# Fitting a minibinder to a helical face of phospholipase D

This site on bacterial phospholipase D poses a mixed chemical problem. Acidic side chains, which are costly to strip of water, lie beside nonpolar patches and exposed loop backbone. A binder has to cover the nonpolar surface without leaving polar groups buried and unpaired.

Target sequence: MTTFTDSQAVRIDDRDYFDVTLASVEAAKRRIWASLFIYDIRPGQDLEGLVLELTTALIERRQCGVDVRVLMTGHVRTQNIAVANLASGLYLAGAGVPQRRIFSTDAERNGSHAKFAIFDDTAVLGSQNWTDDAFTANIEDAVLLTGSAVHELAAQFLTLWDNGKGLPKNVAR

Starting 79-residue minibinder: GKLTLEELLKEVEKVLKKYVSDEYAEYYLKMIERRLKRPKVEQVTLPVGEIGVLIIKIPKIKREEGEEPEFILEVELEN

Structure prediction before any mutation:
Amino acid sequence: MTTFTDSQAVRIDDRDYFDVTLASVEAAKRRIWASLFIYDIRPGQDLEGLVLELTTALIERRQCGVDVRVLMTGHVRTQNIAVANLASGLYLAGAGVPQRRIFSTDAERNGSHAKFAIFDDTAVLGSQNWTDDAFTANIEDAVLLTGSAVHELAAQFLTLWDNGKGLPKNVAR
Amino acid sequence: GKLTLEELLKEVEKVLKKYVSDEYAEYYLKMIERRLKRPKVEQVTLPVGEIGVLIIKIPKIKREEGEEPEFILEVELEN
């Protein structure tokens, strides 16, 4: 158990999460590392276009030279989640944004259920998937983190990233 | 030329339909309309499959007090 004596946590109201996250993306100068359970930019699912707006901002930061990486869970019991994340991975890859999907190969561990994003030296950690419902309808909770807690999330991200998989060959067109 | 918001959205839709399906054109247009509500947003970047990335530049033109904004539309394709 690690105590963070130099970290602050600021609660993010669930209806503020999208705007805080989008502003964080737009302000990032060095890195944006997102680890997500569900990321769904399919037109029939992203009814308000909020997930697409956030995704577009990520693409633009990548084009500006920011180190953008998106990690999503791979195979899960619910096939629709796997389909959503693969579709988002295809979209991000087509735009030149590094993305990977994490699968568990350890019989005692499931795939990632983590939901956080790191923006330079801050992080957002919360219950929100990157989905229309999470941004518009669900009761959610999240915090904005600073300090050494962000460094530990970044270390965890890199470990998961190193074990992540790129797109399957037969769907990458 | 200078465009009203309505004219801009129609021209953007025409451009999008050259590159993506009608479903994706509608989806992109909805997002672009939302982006235009934010201050200082003057472009969007849209993947268009293997063709590349479409950059739609929509600089806002300062207008007289009380009048609706006017827009210039510029489109770039990056391969």
């Amino acid at each position: 158990m690690t105590t963070f004596t130099d970290s602050q946590a600021v609660r993010i109201d669930d209806r503020d999460y999208f705007d805080v996250t989008l502003a964080s993306v737009e302000a990032a100068k060095r890195r944006i590392w997102a680890s997500l359970f569900i990321y769904d930019i399919r037109p029939g699912q992203d009814l308000e276009g909020l997930v697409l707006e956030l995704t577009t901002a990520l693409i633009e930061r990548r084009q500006c030279g920011v180190d953008v990486r998106v990690l999503m869970t791979g195979h899960v019991r619910t096939q629709n989640i796997a389909v959503a994340n693969l579709a988002s991975g295809l979209y991000l890859a087509g735009a030149g944004v590094p993305q990977r999907r994490i699968f568990s190969t350890d019989a005692e561990r499931n795939g990632s259920h983590a939901k956080f994003a790191i923006f330079d030296d801050t992080a957002v950690l919360g219950s929100q998937n990157w989905t229309d419902d999470a941004f518009t309808a669900n009761i959610e909770d999240a915090v904005l983190l600073t300090g050494s807690a962000v460094h530990e999330l970044a270390a965890q991200f890199l470990t998961l990233w190193d074990n992540g998989k790129g797109l399957p060959k037969n769907v990458a067109r | 030329g200078k465009l009203t918001l309505e004219e801009l959205l129609k021209e953007v839709e025409k451009v999008l339909k050259k590159y993506v399906s009608d479903e994706y054109a509608e989806y992109y247009l909805k997002m672009i309309e939302r982006r235009l509500k934010r201050p200082k947003v003057e472009q969007v970047t849209l993947p268009v499959g293997e063709i590349g990335v479409l950059i739609i530049k929509i600089p806002k033109i300062k207008r007289e007090e009380g009048e609706e904004p006017e827009f210039i539309l510029e489109v770039e394709l990056e391969n």

The structures here are models, and every verdict on binding is a prediction drawn from them rather than a measurement.

The binder meets the site mainly through its second helix and first strand. Each design is made from and compared with the parent sequence, meaning the best so far. Substitutions always refer to the binder.

## The first strand and second helix

The first design makes L46V and P47D in strand 1, where Leu46 grazes target Thr56 and Pro47 rests against target Ile59, Tyr91 and Ala95. It scores below the parent sequence. Val46 brushes target Tyr91, while Asp47 packs against that tyrosine and forms a backbone hydrogen bond to it. Binder Tyr28 loses its own bond to the same residue. Replacing proline frees a backbone NH, but a carboxylate may suit this nonpolar patch poorly.

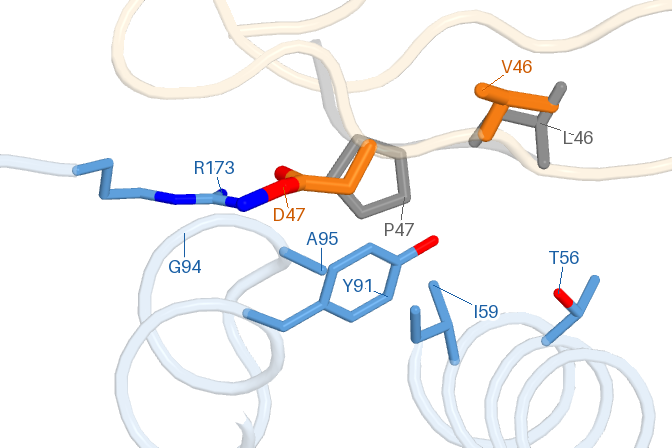
L46V and P47D near target Thr56, Ile59, Tyr91 and Ala95, with old side chains gray, new ones orange and target residues blue. In every panel, a dashed line is a polar contact in that particular model; only those that persist from model to model count as bonds in the text.

Y27T and M31Y alter helix 2. Tyr27 hydrogen-bonds to target Asp46 and the Ile41 backbone and lies against target Arg42, Pro43 and Leu52, while Met31 covers target Leu52, Glu53 and Thr56. The predicted effect is strongly negative. No reliable pose emerges, so any explanation is tentative: threonine may be too short, or the new tyrosine too bulky.

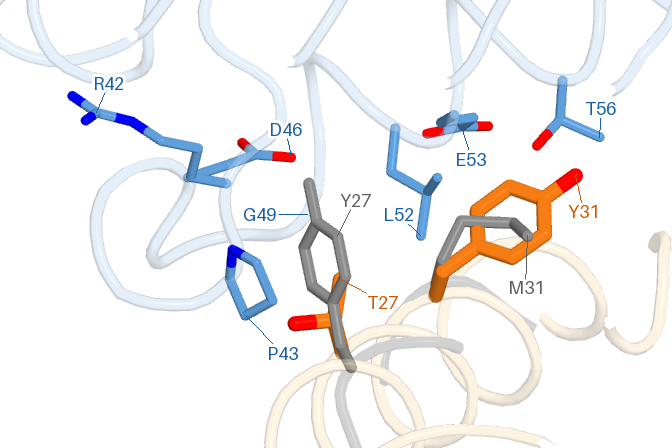
Y27T and M31Y overlaid on the parent's pose, near target Pro43, Asp46, Leu52 and Glu53.

In strand 1, V44T and L46H replace residues that skim target Thr56 and, for Val44, target Glu60. This design ranks lower. Thr44 keeps those light contacts and His46 grazes target Tyr91, but binder Arg35 loses its salt bridges to target Glu26 and Glu53. The cost may therefore be indirect.

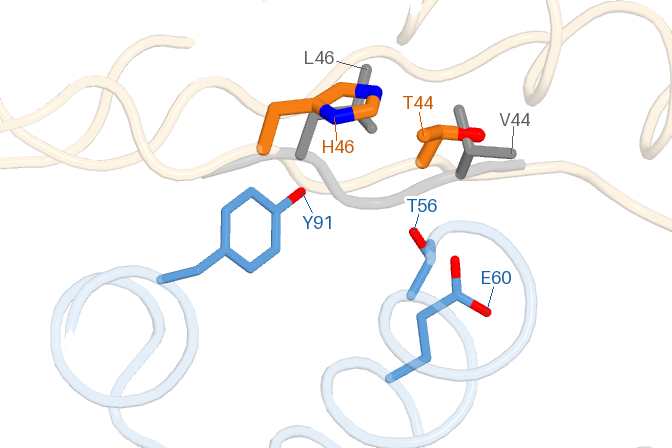
V44T and L46H beside target Thr56, Glu60 and Tyr91.

Y27G and R34Y change the tyrosine lying along the target's Ile41–Asp46 loop and an arginine that touches target Leu50 and pairs with target Glu53. Together they are predicted to weaken binding greatly. The complex cannot be placed with confidence, plausibly because both a broad ring and a complementary charge are gone.

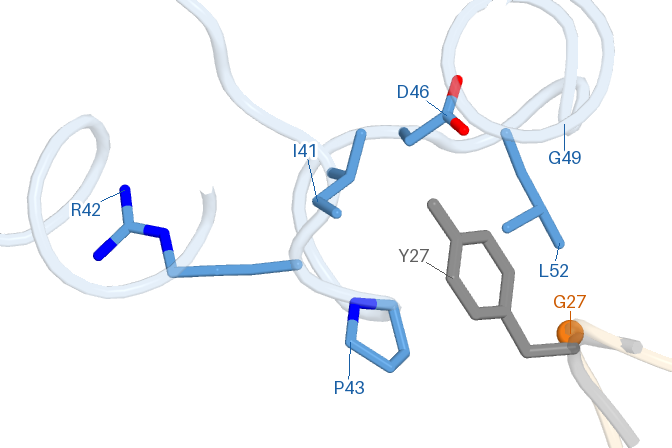
Y27G superimposed on the parent's pose, with target Ile41, Pro43, Asp46 and Leu52.

The next design combines Y27V, M31N and R38N. Tyr27 and Met31 both contact target Leu52, and Arg38, in the loop after helix 2, touches target Leu22 and pairs with target Asp19 and Glu53. It scores far below the parent sequence, again without a dependable pose. Shorter side chains probably sacrifice both packing and charge pairing, though their shares cannot be separated.

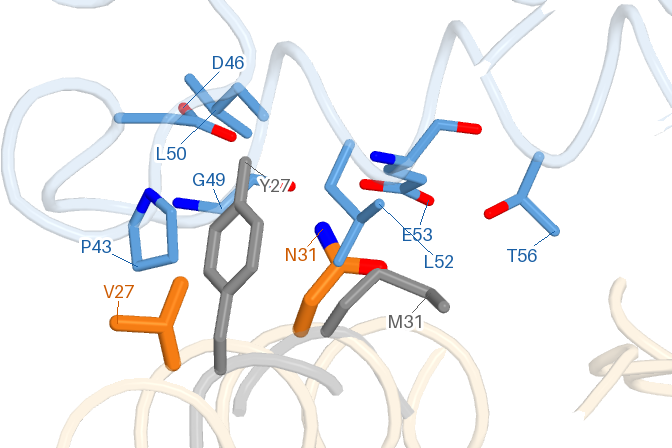
Y27V and M31N laid onto the parent's pose, near target Pro43, Asp46, Leu52 and Thr56.

## The acidic patch and the surface around target Tyr91

R35H changes the helix 2 arginine that bridges target Glu26 and Glu53, and E78R changes a loop residue with no lasting target contact. The pair is expected to hurt. His35 still leans on target Glu53 but forms no salt bridge, and Arg78 stays unengaged. Histidine, being shorter and mostly neutral, is probably a poor partner for these carboxylates.

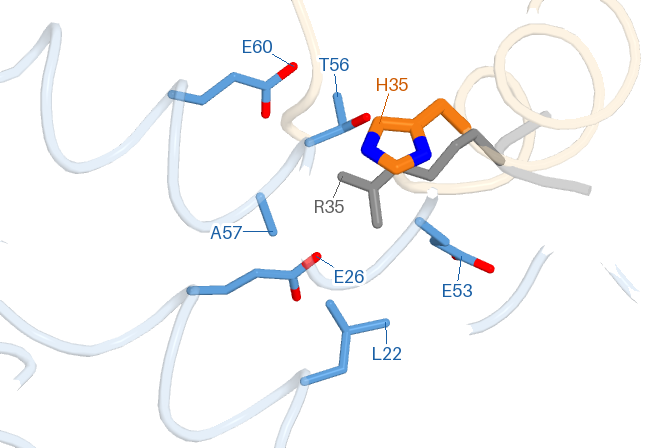
R35H among target Leu22, Glu26, Glu53 and Glu60.

Y24Q and P47V replace a helix 2 tyrosine resting on target Pro43 and the proline beside target Ile59, Tyr91 and Ala95. The ranking is essentially unchanged, and the parent sequence stays. Val47 makes the backbone hydrogen bond to target Tyr91 and contacts target Ala95, whereas Gln24 hardly reaches target Pro43. A gain in one place may offset a loss in the other.

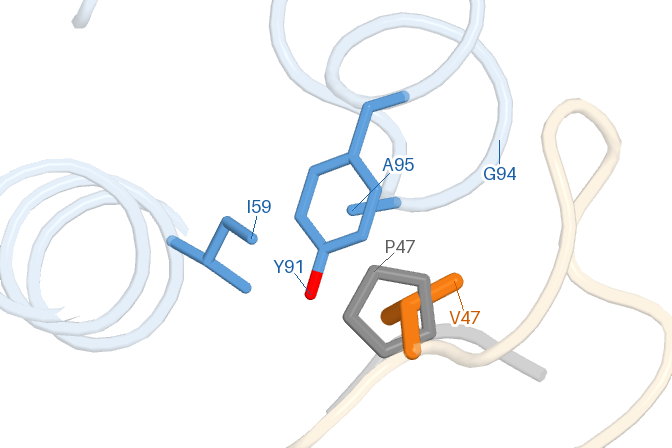
P47V beside target Ile59, Tyr91, Gly94 and Ala95.

R35T and V44Y come next. Arg35 pairs with target Glu26 and Glu53, and Val44 lightly meets target Thr56 and Glu60. The design ranks far lower and yields no trustworthy pose. Lost charge pairing would fit the histidine result, although the large ring at position 44 could also interfere.

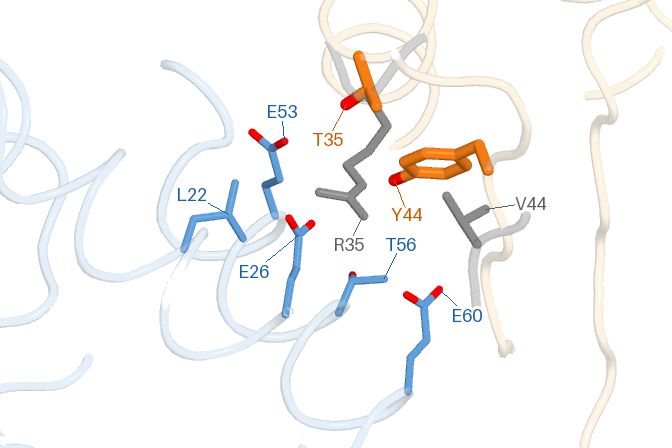
R35T and V44Y overlaid on the parent's pose, near target Glu26, Glu53, Thr56 and Glu60.

P47L and E78Q exchange the proline on the target's Ile59, Tyr91 and Ala95 patch and the loop glutamate outside the interface. This design scores above the parent sequence and takes its place. Leu47 forms the backbone hydrogen bond to target Tyr91 and covers target Tyr91, Gly94 and Ala95, while binder Leu46 settles against target Leu52. Gln78 has no steady partner. Since aspartate and valine make the same backbone bond, leucine's wider nonpolar coverage is the likelier advantage.

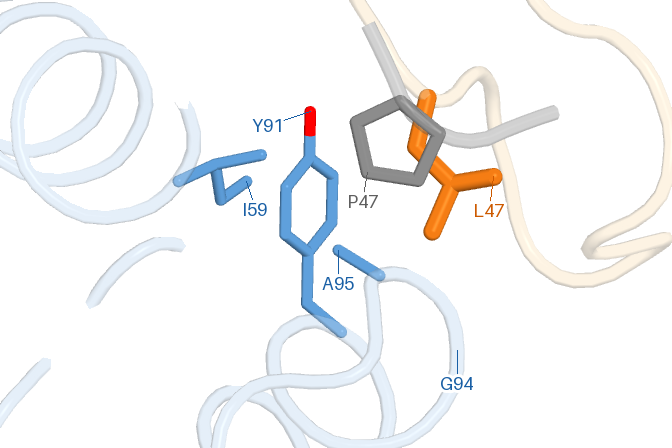
P47L with target Ile59, Tyr91, Gly94 and Ala95.

## The strands and their flanking loops

V44M alters the strand 1 valine that skims target Thr56 and Glu60, and I55Y alters a strand 2 residue with no stable contact. The predicted effect is positive, and both substitutions are carried forward. Met44 touches the same residues just as lightly, and Tyr55 brushes target Gln63, Gly94 and Ala95. Such faint contacts do not clearly explain the gain.

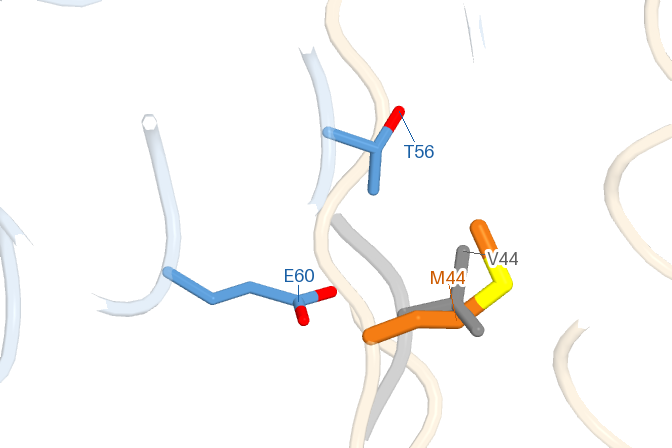
V44M next to target Thr56 and Glu60.

R38P and Q43M replace the loop arginine that contacts target Leu22 and Glu53 and a strand 1 glutamine grazing target Glu60. They are predicted to weaken binding. Pro38 leaves the target, and Met43 only skims target Glu60 and Gln63. Binder Lys40 gains a salt bridge to target Glu26, but binder Thr45 loses its backbone hydrogen bond to target Glu60. Proline may reshape the loop as well as remove a charge.

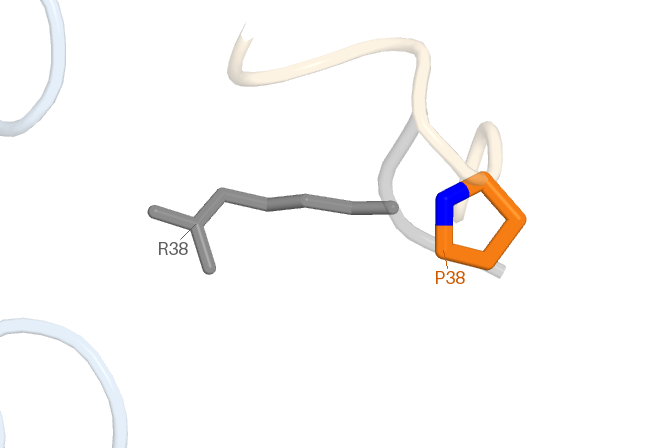
R38P with the parent binder laid onto the new pose, and no target residue near enough to be drawn.

V41K and I51E both fall in loops, where Val41 lightly touches target Glu26 and Ile51 grazes target Gly94 and Arg173. The result ranks far below the parent sequence. Lys41 pairs with target Glu60, and Glu51 finds no steady partner. Binder Tyr27 trades its backbone partner from target Ile41 to target Asp46, and binder Lys30 lets go of target Leu47 and Glu48. The new salt bridge apparently cannot repay the disturbance along helix 2.

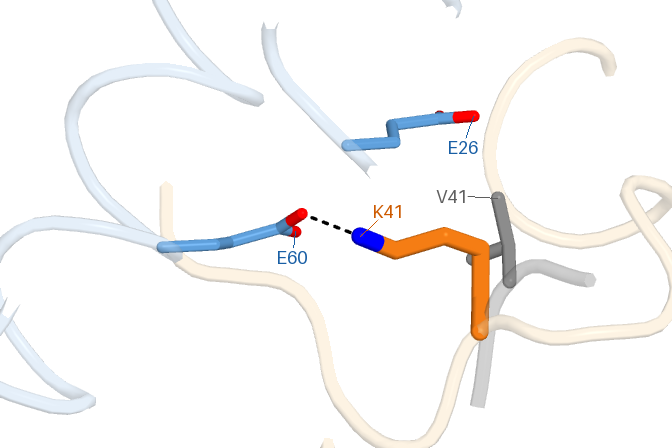
V41K with target Glu26 and Glu60.

Y24L changes the tyrosine on target Pro43, and G49F changes a loop glycine just within reach of target Tyr91. This combination is expected to hurt. Leu24 and Phe49 pack against those respective residues, yet hydrogen bonds disappear between binder Lys30 and target Leu47 and between binder Thr45 and target Gln63. The loop may need glycine's flexibility more than an added ring.

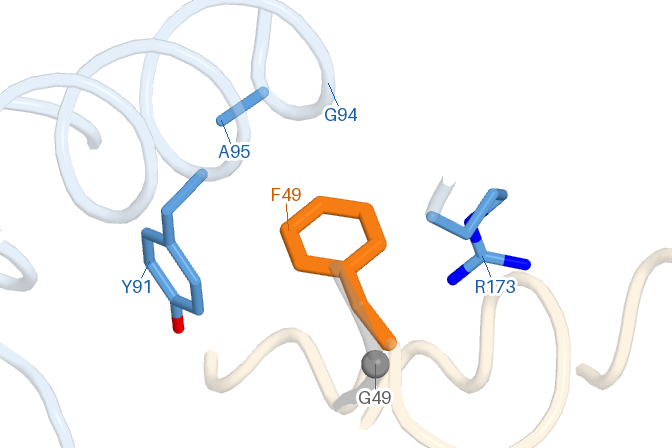
G49F near target Tyr91, Gly94, Ala95 and Arg173.

## Binder position 47 and the supporting scaffold

L8V, M44V and L47F arrive together. Leu8 in helix 1 has no steady target contact, Met44 skims target Thr56 and Glu60, and binder Leu47 covers target Tyr91, Gly94 and Ala95. The design is predicted to strengthen binding and becomes the parent sequence. Phe47 keeps leucine's partners and backbone bond, Val44 grazes target Glu60, and Val8 stays off the interface. An aromatic ring may fill the same patch more fully, though the other substitutions could contribute.

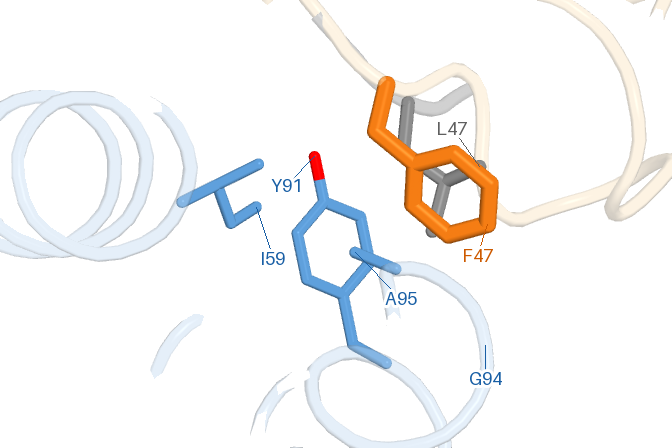
L47F against target Ile59, Tyr91, Gly94 and Ala95.

F47L, I51D and F71Y replace the ring on target Tyr91, along with a loop residue and a strand 3 residue that lack stable contacts. The predicted effect is large and negative. The binder shifts, leaving its Leu47 just brushing target Gln63 and its Thr45 detached from target Glu60. Neither Asp51 nor Tyr71 engages the target, so they may act through the binder's own shape.

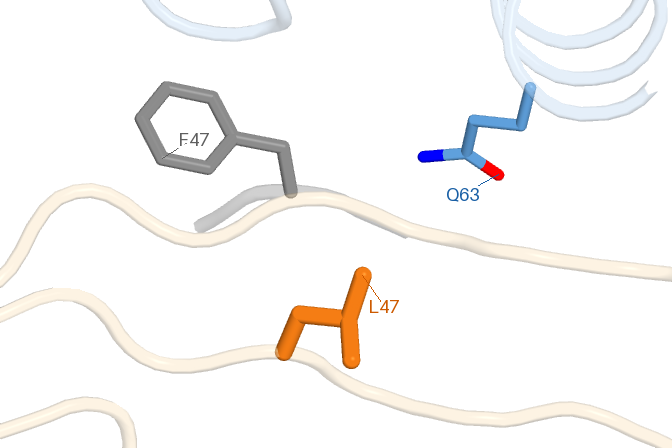
F47L near target Gln63, with the parent binder laid onto the new pose.

Another design pairs F47L with L77I, changing the phenylalanine on target Tyr91, Gly94 and Ala95 and a strand 3 leucine off the interface. It ranks lower. Binder Leu47 retains the same partners and Ile77 gains none, so the contacts alone do not explain the drop. It is consistent with a closer fit by phenylalanine, although L77I may also matter.

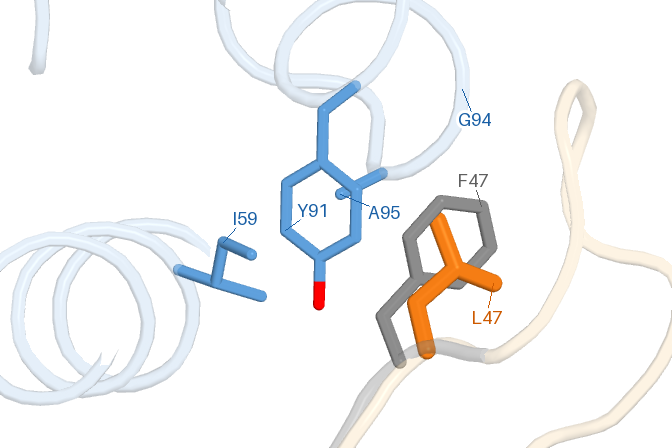
F47L beside target Ile59, Tyr91, Gly94 and Ala95.

F47L with I51D alters that same phenylalanine and the loop isoleucine, which has no steady contact in the parent sequence. This design scores far lower. Binder Leu47 keeps its backbone bond but packs only against target Gly94, and Asp51 grazes target Arg173. Binder Arg35 loses its salt bridges to target Glu26 and Glu53. Every design with an acid at position 51 fares badly, which suggests a cost to negative charge there, though none tests it alone.

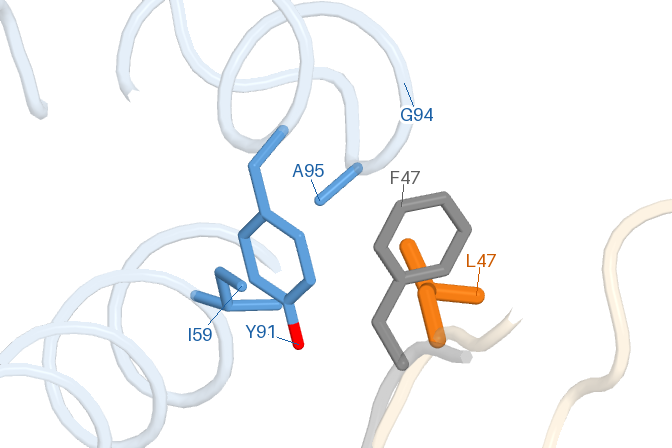
F47L with target Ile59, Tyr91, Gly94 and Ala95 alongside.

## The interface as a whole

The best design is the one produced by L8V, M44V and L47F. It differs from the start by L8V, P47F, I55Y and E78Q, ranks far higher, and has a confidently modeled interface.

Final sequence: GKLTLEEVLKEVEKVLKKYVSDEYAEYYLKMIERRLKRPKVEQVTLFVGEIGVLYIKIPKIKREEGEEPEFILEVELQN

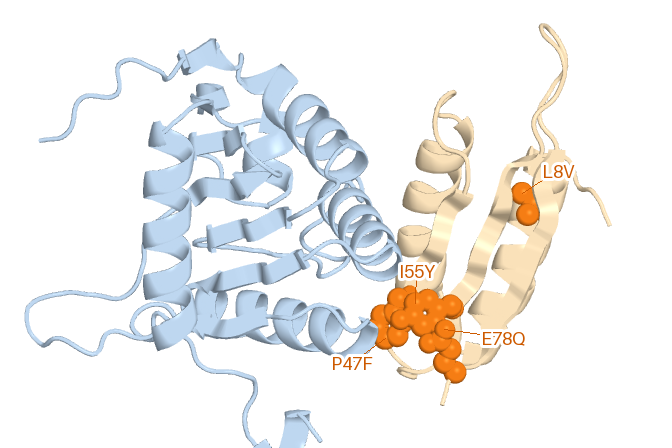
The final complex, with the target pale blue, the binder pale orange and side chains that differ from the start as orange spheres.

The predictions favor keeping the contact face of helix 2. Binder Tyr27 supplies a ring and hydrogen bonding for the target's Ile41–Asp46 loop, Tyr24 covers target Pro43, Lys30 bonds to the target's loop backbone, and Met31 lays a flexible nonpolar chain over target Leu52. Long, positive side chains at binder positions 34, 35 and 38 complement the acidic patch around target Glu53.

On strand 1, they favor a backbone hydrogen bond from Thr45 to target Glu60 and a large nonpolar residue at position 47 that both bonds to and covers target Tyr91, with phenylalanine the apparent best of those tried. They disfavor designs that shrink Tyr27, remove the interface arginines, or place acids at binder positions 47 or 51. Because the substitutions come in groups, each of these preferences remains an inference.